# Replacing side chains in a minibinder against a tail assembly chaperone

The target was a tail assembly chaperone from Victivallales, or possibly one domain of that protein.

Target sequence: MRYIRKINGYVEESPIPPYRGAEYYAAHGYLRSDSTLPLSRLDIVNGEIIELPEPEPTEEWVDKEAFINALYALIPADQLAAALQNPDTFKQGIAGLALLTSDAAPGGQIDLMDPRVPAWLAAFDLTLEAVRAKMEESAEAQAEQEVTNAD

Starting binder, 64 residues: SLEEQMERKKREVQRLLARLMRVARGEEEMDEEEREEEENRIKKRTFELLFEIADLAKELLRQQ

Here is the predicted structure of the unmutated complex.
């Protein structure tokens, strides 16, 4: 349990340990919080403590095979063939994939937060959101099949 | 060599794309289910090869 207040645009905890009565902390503008979140995840609006959304991750490593499966499921056959038959598009596609594969993530992972991913996907009229959704859909279908086949 | 492996994979991609276009245009004798399966097989193999080519290109640059 913590006593917190908002000062100069940021949330701070009382410097006095929470062993005094609630009236003491209220007299200094502090509200009681039972939240376990770090103070950076809290705000106080109109006298109410609210929890801020989790910040976007700086990395999102996904399995390369799952990424490939989503790509081929989302890209129409004629669009893929037409795009990659252009020699400049083919060379740029290879160069982009070489940059996307990270030496820090051995053996088949792609970082979806790399800003080159949405740029590369745009060549196929795809968004990162569509690829994430397809990968998530495929993972759910696989998990469901495994449960069904387990016995 | 790495260059030879890359060139073989690039040629396989070009062959697969030519077939993919024929299948997508309905120029092969197959029913709708067979066509969808073949299209998916070719698309998947194409992307696998693209990643393999990219990996070889990275290794070739690292050796320089």
């Amino acid at each position: 349990m913590r006593y917190i207040r908002k000062i100069n645009g940021y949330v701070e905890e009382s410097p006095i340990p929470p062993y005094r009565g609630a009236e003491y902390y209220a007299a200094h503008g502090y509200l009681r919080s039972d939240s376990t979140l770090p103070l950076s995840r809290l705000d106080i609006v109109n006298g109410e403590i609210i929890e801020l959304p989790e910040p976007e991750p700086t990395e999102e490593w996904v399995d390369k095979e799952a990424f490939i499966n989503a790509l081929y499921a989302l890209i129409p056959a004629d669009q893929l063939a037409a795009a990659l038959q252009n020699p400049d598009t083919f060379k740029q596609g290879i160069a982009g994939l070489a940059l996307l594969t990270s030496d820090a993530a051995p053996g088949g992972q792609i970082d979806l937060m790399d800003p080159r991913v949405p740029a590369w996907l745009a060549a196929f009229d795809l968004t990162l959101e569509a690829v994430r959704a397809k990968m998530e859909e495929s993972a759910e279908a696989q998990a469901e099949q495994e449960v069904t086949n387990a016995d | 060599s790495l260059e030879e492996q890359m060139e073989r994979k690039k040629r396989e991609v070009q062959r697969l794309l030519a077939r993919l276009m024929r299948v997508a245009r309905g120029e092969e004798e197959m029913d709708e289910e067979e066509r969808e399966e073949e299209e998916n097989r070719i698309k998947k193999r194409t992307f696998e090869l693209l990643f393999e080519i990219a990996d070889l290109a990275k290794e070739l640059l690292r050796q320089q």

The site was mostly helical. It included the target's nonpolar Phe67, Ile68, Leu71, Tyr72, Leu80, Leu84, Phe90, Ile94 and Leu97, along with Lys64 and a polar loop running from Thr101 to Asp103. The binder met it with two helices. All structures here were computed, and each effect came from comparing predicted interfaces rather than from measurement.

Each variant was built on the current lead, the best design up to that point. Target residues named below are numbered 64 or higher, and binder residues lower.

## 1. T46E, F47Y and K58R

The predicted effect of T46E, F47Y and K58R, all in the second helix, was strongly negative. Phe47 had rested among the target's Ile68, Leu71, Tyr72, Ile75, Leu80 and Trp120, Lys58 had bonded to the polar loop, and Thr46 had grazed Leu84. The variant had no reliable placement on the target. Adding a hydroxyl and a charge beside nonpolar surface may have been costly, but the replacements could not be judged separately.

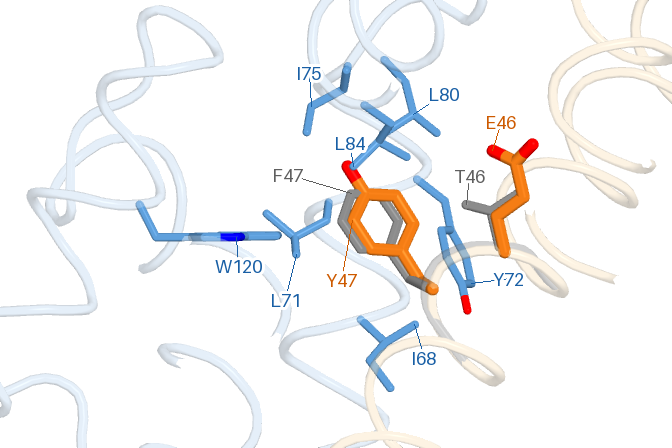
F47Y and T46E near the target's Ile68, Tyr72, Leu80 and Leu84, with old side chains in gray, new ones in orange and target residues in blue. In every panel, a dashed line is a polar contact in that particular model; some don't hold up in repeat predictions, and the text doesn't count them.

## 2. K10M and F51I

The variant with K10M and F51I scored below the starting design. Lys10, in the first helix, had touched the target's Phe90, while Phe51, in the second, had reached Lys64, Phe67, Ile68, Leu97, Thr101 and Ile110. The new contacts were uncertain, but a short, branched isoleucine may have been unable to fill the space left by the ring.

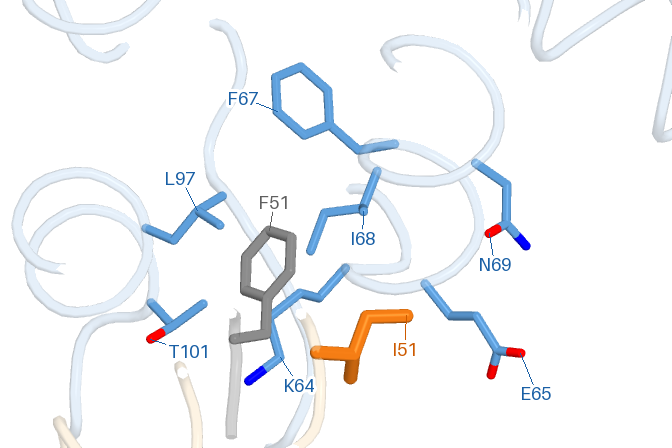
F51I among the target's Lys64, Phe67, Ile68, Leu97 and Thr101.

## 3. L17D and A18Q

Together, L17D and A18Q were predicted to weaken binding. In the first helix, Leu17 had lain against the target's Leu84 and Gln85, and Ala18 had only brushed Gln85. No dependable complex emerged. Burying aspartate against leucine strips water from a charge without supplying a partner, which made L17D the likelier cause.

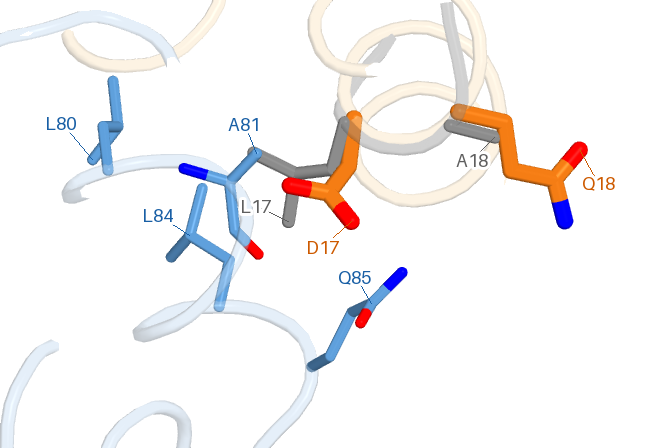
L17D and A18Q beside the target's Leu84 and Gln85.

## 4. V13I

On its own, V13I was predicted to be harmless but no real help. Both side chains touched the target's Phe90. Nearby, Leu17 traded Gln85 for Ala81, and Leu20 lost Leu80 and Ala81. The starting design remained the current lead.

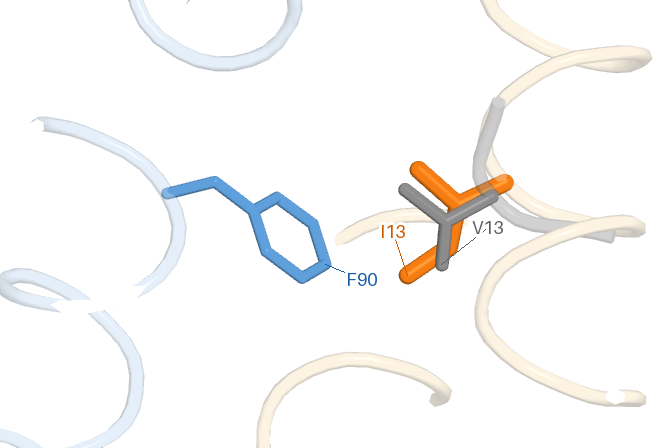
V13I next to the target's Phe90.

## 5. D55E and K58E

For D55E with K58E, the predicted effect was negative. Asp55 had formed a salt bridge with the target's Lys64. Lys58 had formed another with Asp103 and had hydrogen-bonded to Thr101, including its backbone. The variant's position was unresolved, but reversing the charge at 58 would be expected to repel Asp103.

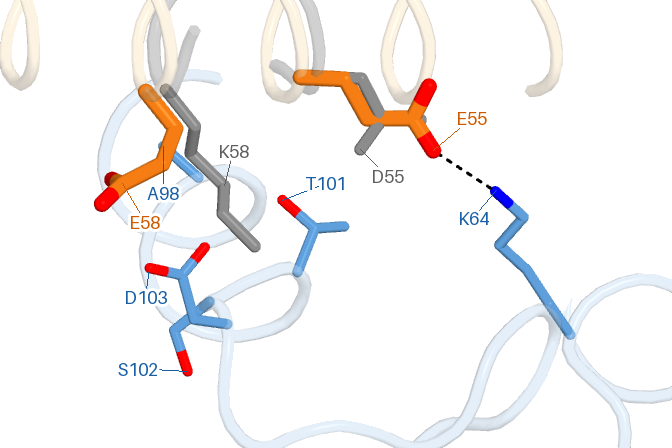
K58E and D55E with the target's Lys64, Thr101 and Asp103.

## 6. K43R and F51I

Combining K43R with F51I was predicted to be very harmful, and no trustworthy arrangement was found. Lys43, in the second helix, had hydrogen-bonded to the backbone of the target's Tyr72 and Ile75. Arginine kept the charge, but its broad, flat tip may have fitted poorly there, adding to any cost of losing the Phe51 ring.

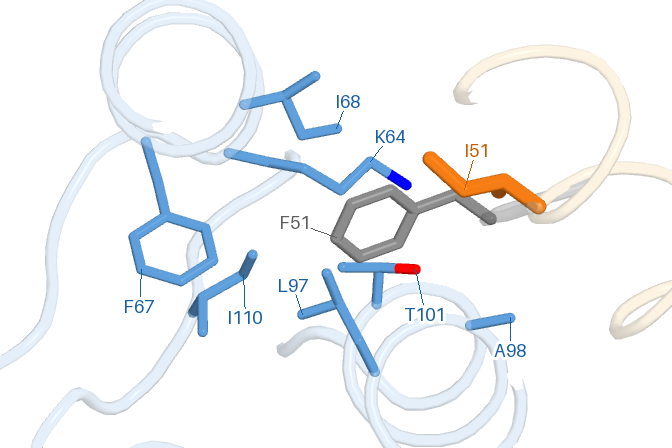
F51I with the target's Phe67, Ile68, Leu97 and Ile110.

## 7. K10H, Q14M and I53M

With K10H, Q14M and I53M, the binder scored far above the starting design. His10 kept contact with the target's Phe90. Met14 settled against that ring, which Gln14 had only skimmed, and Met53 reached it from the second helix while keeping Ile94. Leu17 and Leu20 lost some contacts.

Methionine is flexible and nonpolar, and molds well to aromatic faces. Fuller coverage of Phe90 therefore probably explained the gain, though no replacement could claim it alone. All three were carried into the new lead.

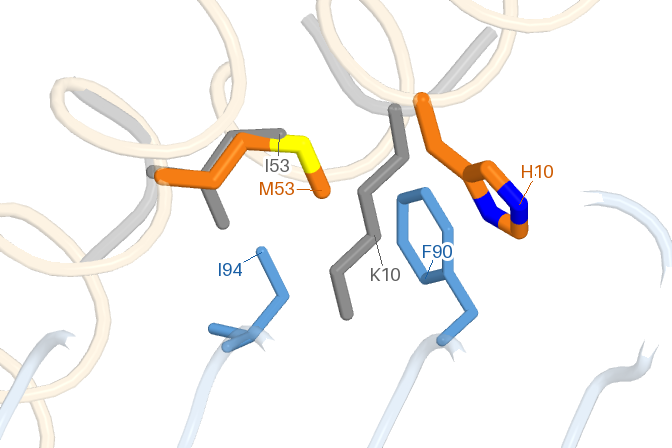
I53M and K10H around the target's Phe90 and Ile94.

## 8. H10K, F47L and M53I

A variant carrying H10K, F47L and M53I fell far below the current lead. Lys10 still touched the target's Phe90, but Ile53 no longer did. Leu47 kept Leu71 and Tyr72 while losing Ile68, Ile75 and Leu80. Gains elsewhere, including a salt bridge from Asp55 to Lys64, did not compensate. Since two replacements undid part of the previous advance, the loss could not be pinned on Leu47.

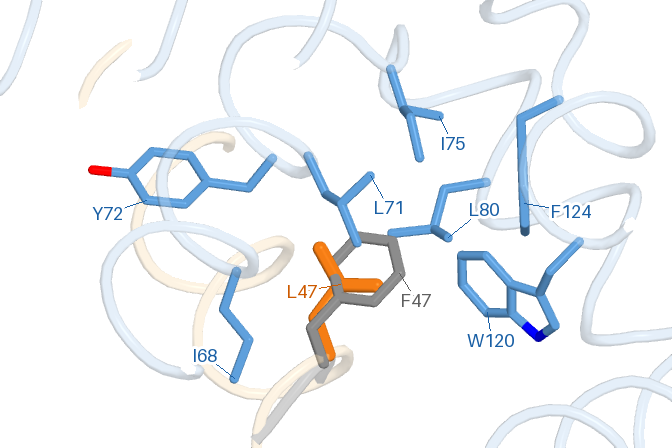
F47L among the target's Ile68, Leu71, Tyr72, Ile75 and Leu80.

## 9. F51Y and K58R

The pair F51Y and K58R was predicted to weaken binding greatly, and left the binder without a credible position. Tyrosine brought a hydroxyl to a ring that had sat against the target's Phe67, Ile68 and Leu97. Arginine changed the shape of the group that had bonded to Thr101 and Asp103. Either could have been responsible, however conservative each looked.

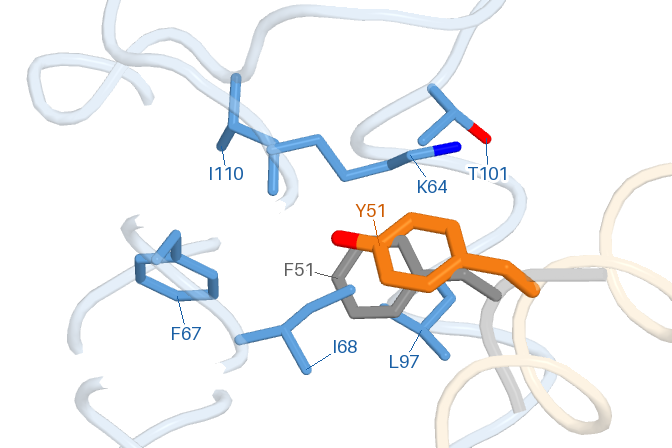
F51Y beside the target's Phe67, Ile68, Leu97 and Ile110.

## 10. L20V, E48D and A54M

Introducing L20V, E48D and A54M had a large negative predicted effect. Leu20 had touched the target's Ala77, Glu48 had grazed Ile68, and Ala54 had sat against Leu97 and Ala98. Without a reliable model the cause stayed open. Alanine often marks a close approach between helices, so methionine may have forced them apart.

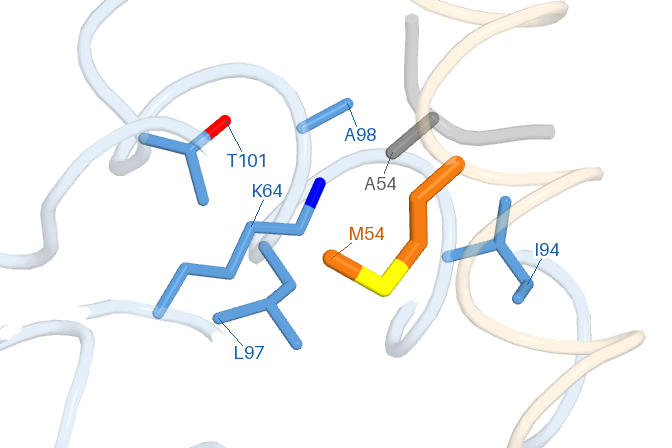
A54M facing the target's Ile94, Leu97 and Ala98.

## 11. M14I, K44I and K58L

M14I, K44I and K58L were jointly predicted to be very harmful. Met14 had covered the target's Phe90, and Lys44 had leaned on Tyr72. The new contacts could not be established, but leucine at 58 had no way to reproduce lysine's hydrogen bonds or salt bridge. Extra nonpolar character was probably a poor trade at that loop.

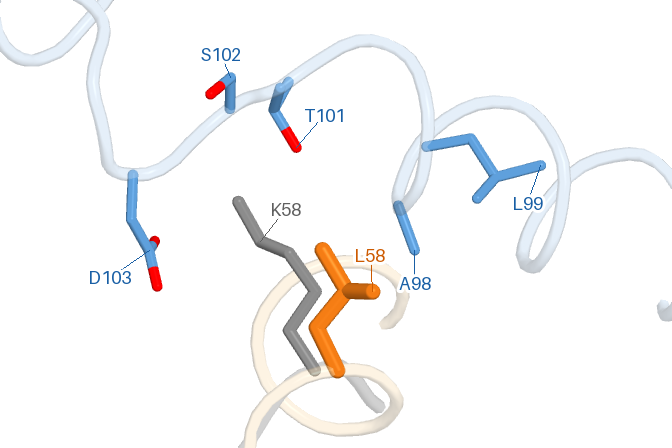
K58L, with the variant laid onto the earlier design's pose, near the target's Ala98, Thr101 and Asp103.

## 12. K44S and F47T

The binder bearing K44S and F47T scored far below the current lead and had no well-defined placement. Both original side chains had rested on the target's Tyr72, and Phe47 had also covered Ile68, Leu71, Ile75 and Leu80. Small polar residues presumably left much of that nonpolar patch unfilled.

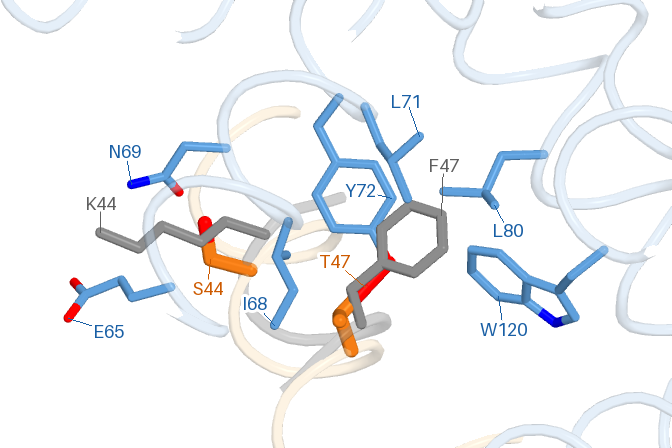
F47T and K44S near the target's Ile68, Leu71, Tyr72 and Leu80.

## 13. N40Y

The single replacement N40Y was predicted to weaken binding sharply. Asn40, in the second helix, had touched the target's Tyr72. Two aromatic rings can stack favorably, but no convincing complex appeared. Perhaps a ring was too bulky where Lys43 and Lys44 already surrounded the same tyrosine.

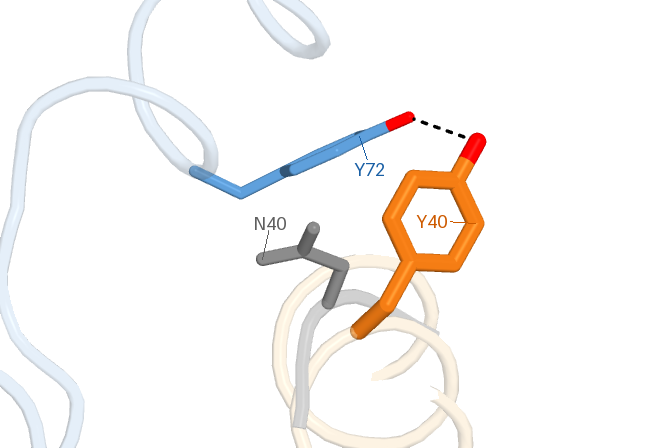
N40Y beside the target's Tyr72.

## 14. V13I

Made in the current lead, V13I was predicted to be helpful, and it was carried forward. Isoleucine touched the target's Phe90 just as valine had, so the contacts did not explain the gain. The same replacement had been neutral in variant 4, which suggested that its extra carbon paid off only with the new neighbors around Phe90.

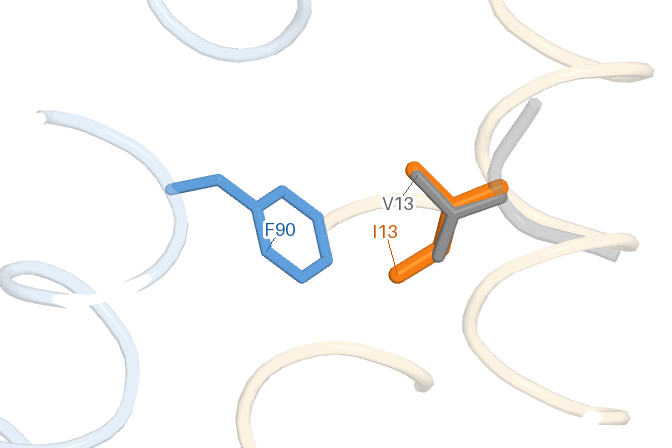
V13I against the target's Phe90.

## 15. I13V and D55I

The predicted effect of I13V with D55I was strongly negative. Val13 still touched the target's Phe90, but this reversed the last gain. Asp55 had only brushed Thr101 in the current lead, and Ile55 made no lasting target contact. Isoleucine also ruled out the salt bridge to Lys64 seen in other models, which may have deepened the loss.

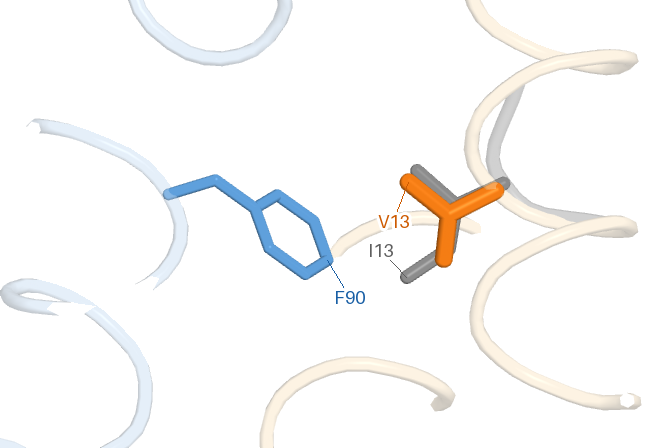
I13V alongside the target's Phe90.

## 16. F47L and A57L

Together, F47L and A57L were predicted to strengthen binding. Leu47 kept the target's Ile68, Leu71 and Tyr72 but gave up Ile75, Leu80 and Phe124. Near the end of the second helix, Leu57 lay against Ile94 and Ala95, where alanine had hardly reached Ile94. Thr46 now touched Leu80, and Asp55 regained its salt bridge with Lys64.

The added nonpolar contact at 57 plausibly contributed, though neither replacement was tested alone. Position 47 evidently did not need a ring in this setting. Both replacements entered the lead.

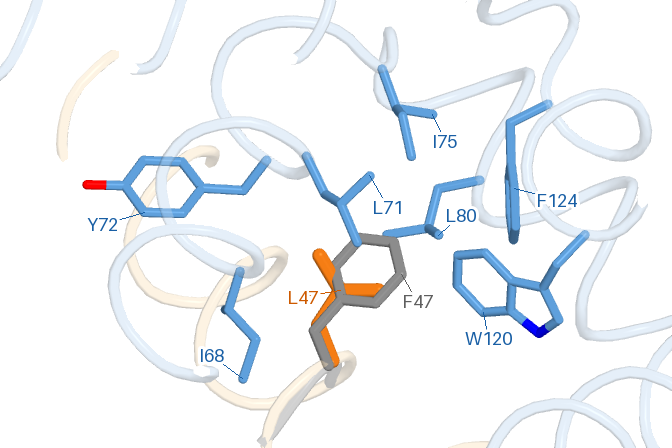
F47L with the target's Ile68, Leu71, Tyr72, Leu80 and Phe124.

## 17. M14N, L20H and F51L

The combination of M14N, L20H and F51L scored far below the current lead, with no secure fit to the target. Met14 on the target's Phe90 and Leu20 on Ala77 both gave way to more polar residues, while position 51 lost its ring beside Phe67 and Leu97. Any of these could have loosened the packing.

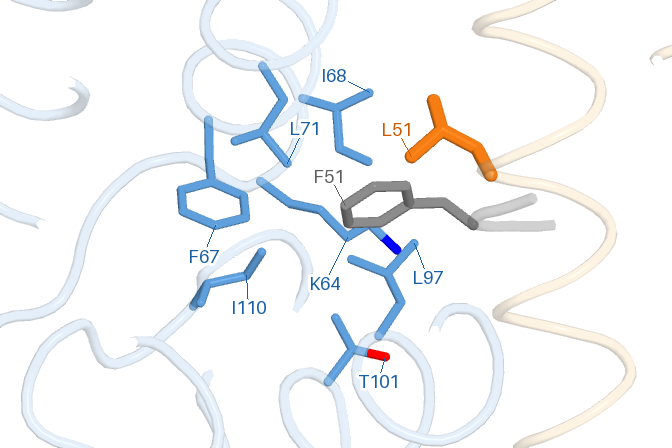
F51L among the target's Phe67, Ile68, Leu97 and Thr101.

## What the target wanted from a binder

The best design was variant 16, which carried K10H, V13I, Q14M, F47L, I53M and A57L. It scored far above the starting design and had a confidently predicted interface.

Final sequence: SLEEQMERKHREIMRLLARLMRVARGEEEMDEEEREEEENRIKKRTLELLFEMADLLKELLRQQ

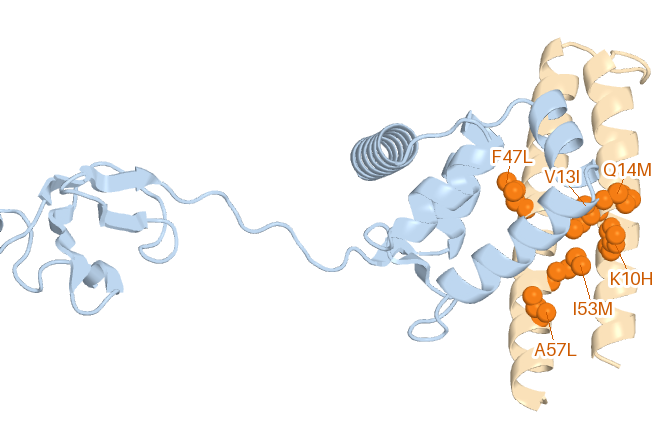
The final complex, with the target in pale blue, the binder in pale orange and side chains that differ from the start as orange spheres.

The predictions favored surrounding the target's Phe90 with the binder's His10, Ile13, Met14, Leu50 and Met53, and extending nonpolar cover to Ile94 and Ala95 with Leu57. Leu17 and Leu20 supplied further packing along the first helix. Position 47 suited a sizeable nonpolar residue, either leucine or phenylalanine. Position 51 appeared to prefer phenylalanine, although its alternatives always came with other replacements.

The favored polar contacts were Lys43 to the target's backbone at Tyr72 and Ile75, Asp55 to Lys64, and Lys58 to Thr101 and Asp103. Every variant that altered one of these binder residues scored lower, even when the charge was kept, though none did so in isolation.

The clearest replacement to avoid was tyrosine at 40. More tentatively, the predictions argued against bulk at 54 and against polar or charged groups at 14, 17, 20 and 47, where the binder faced nonpolar surface.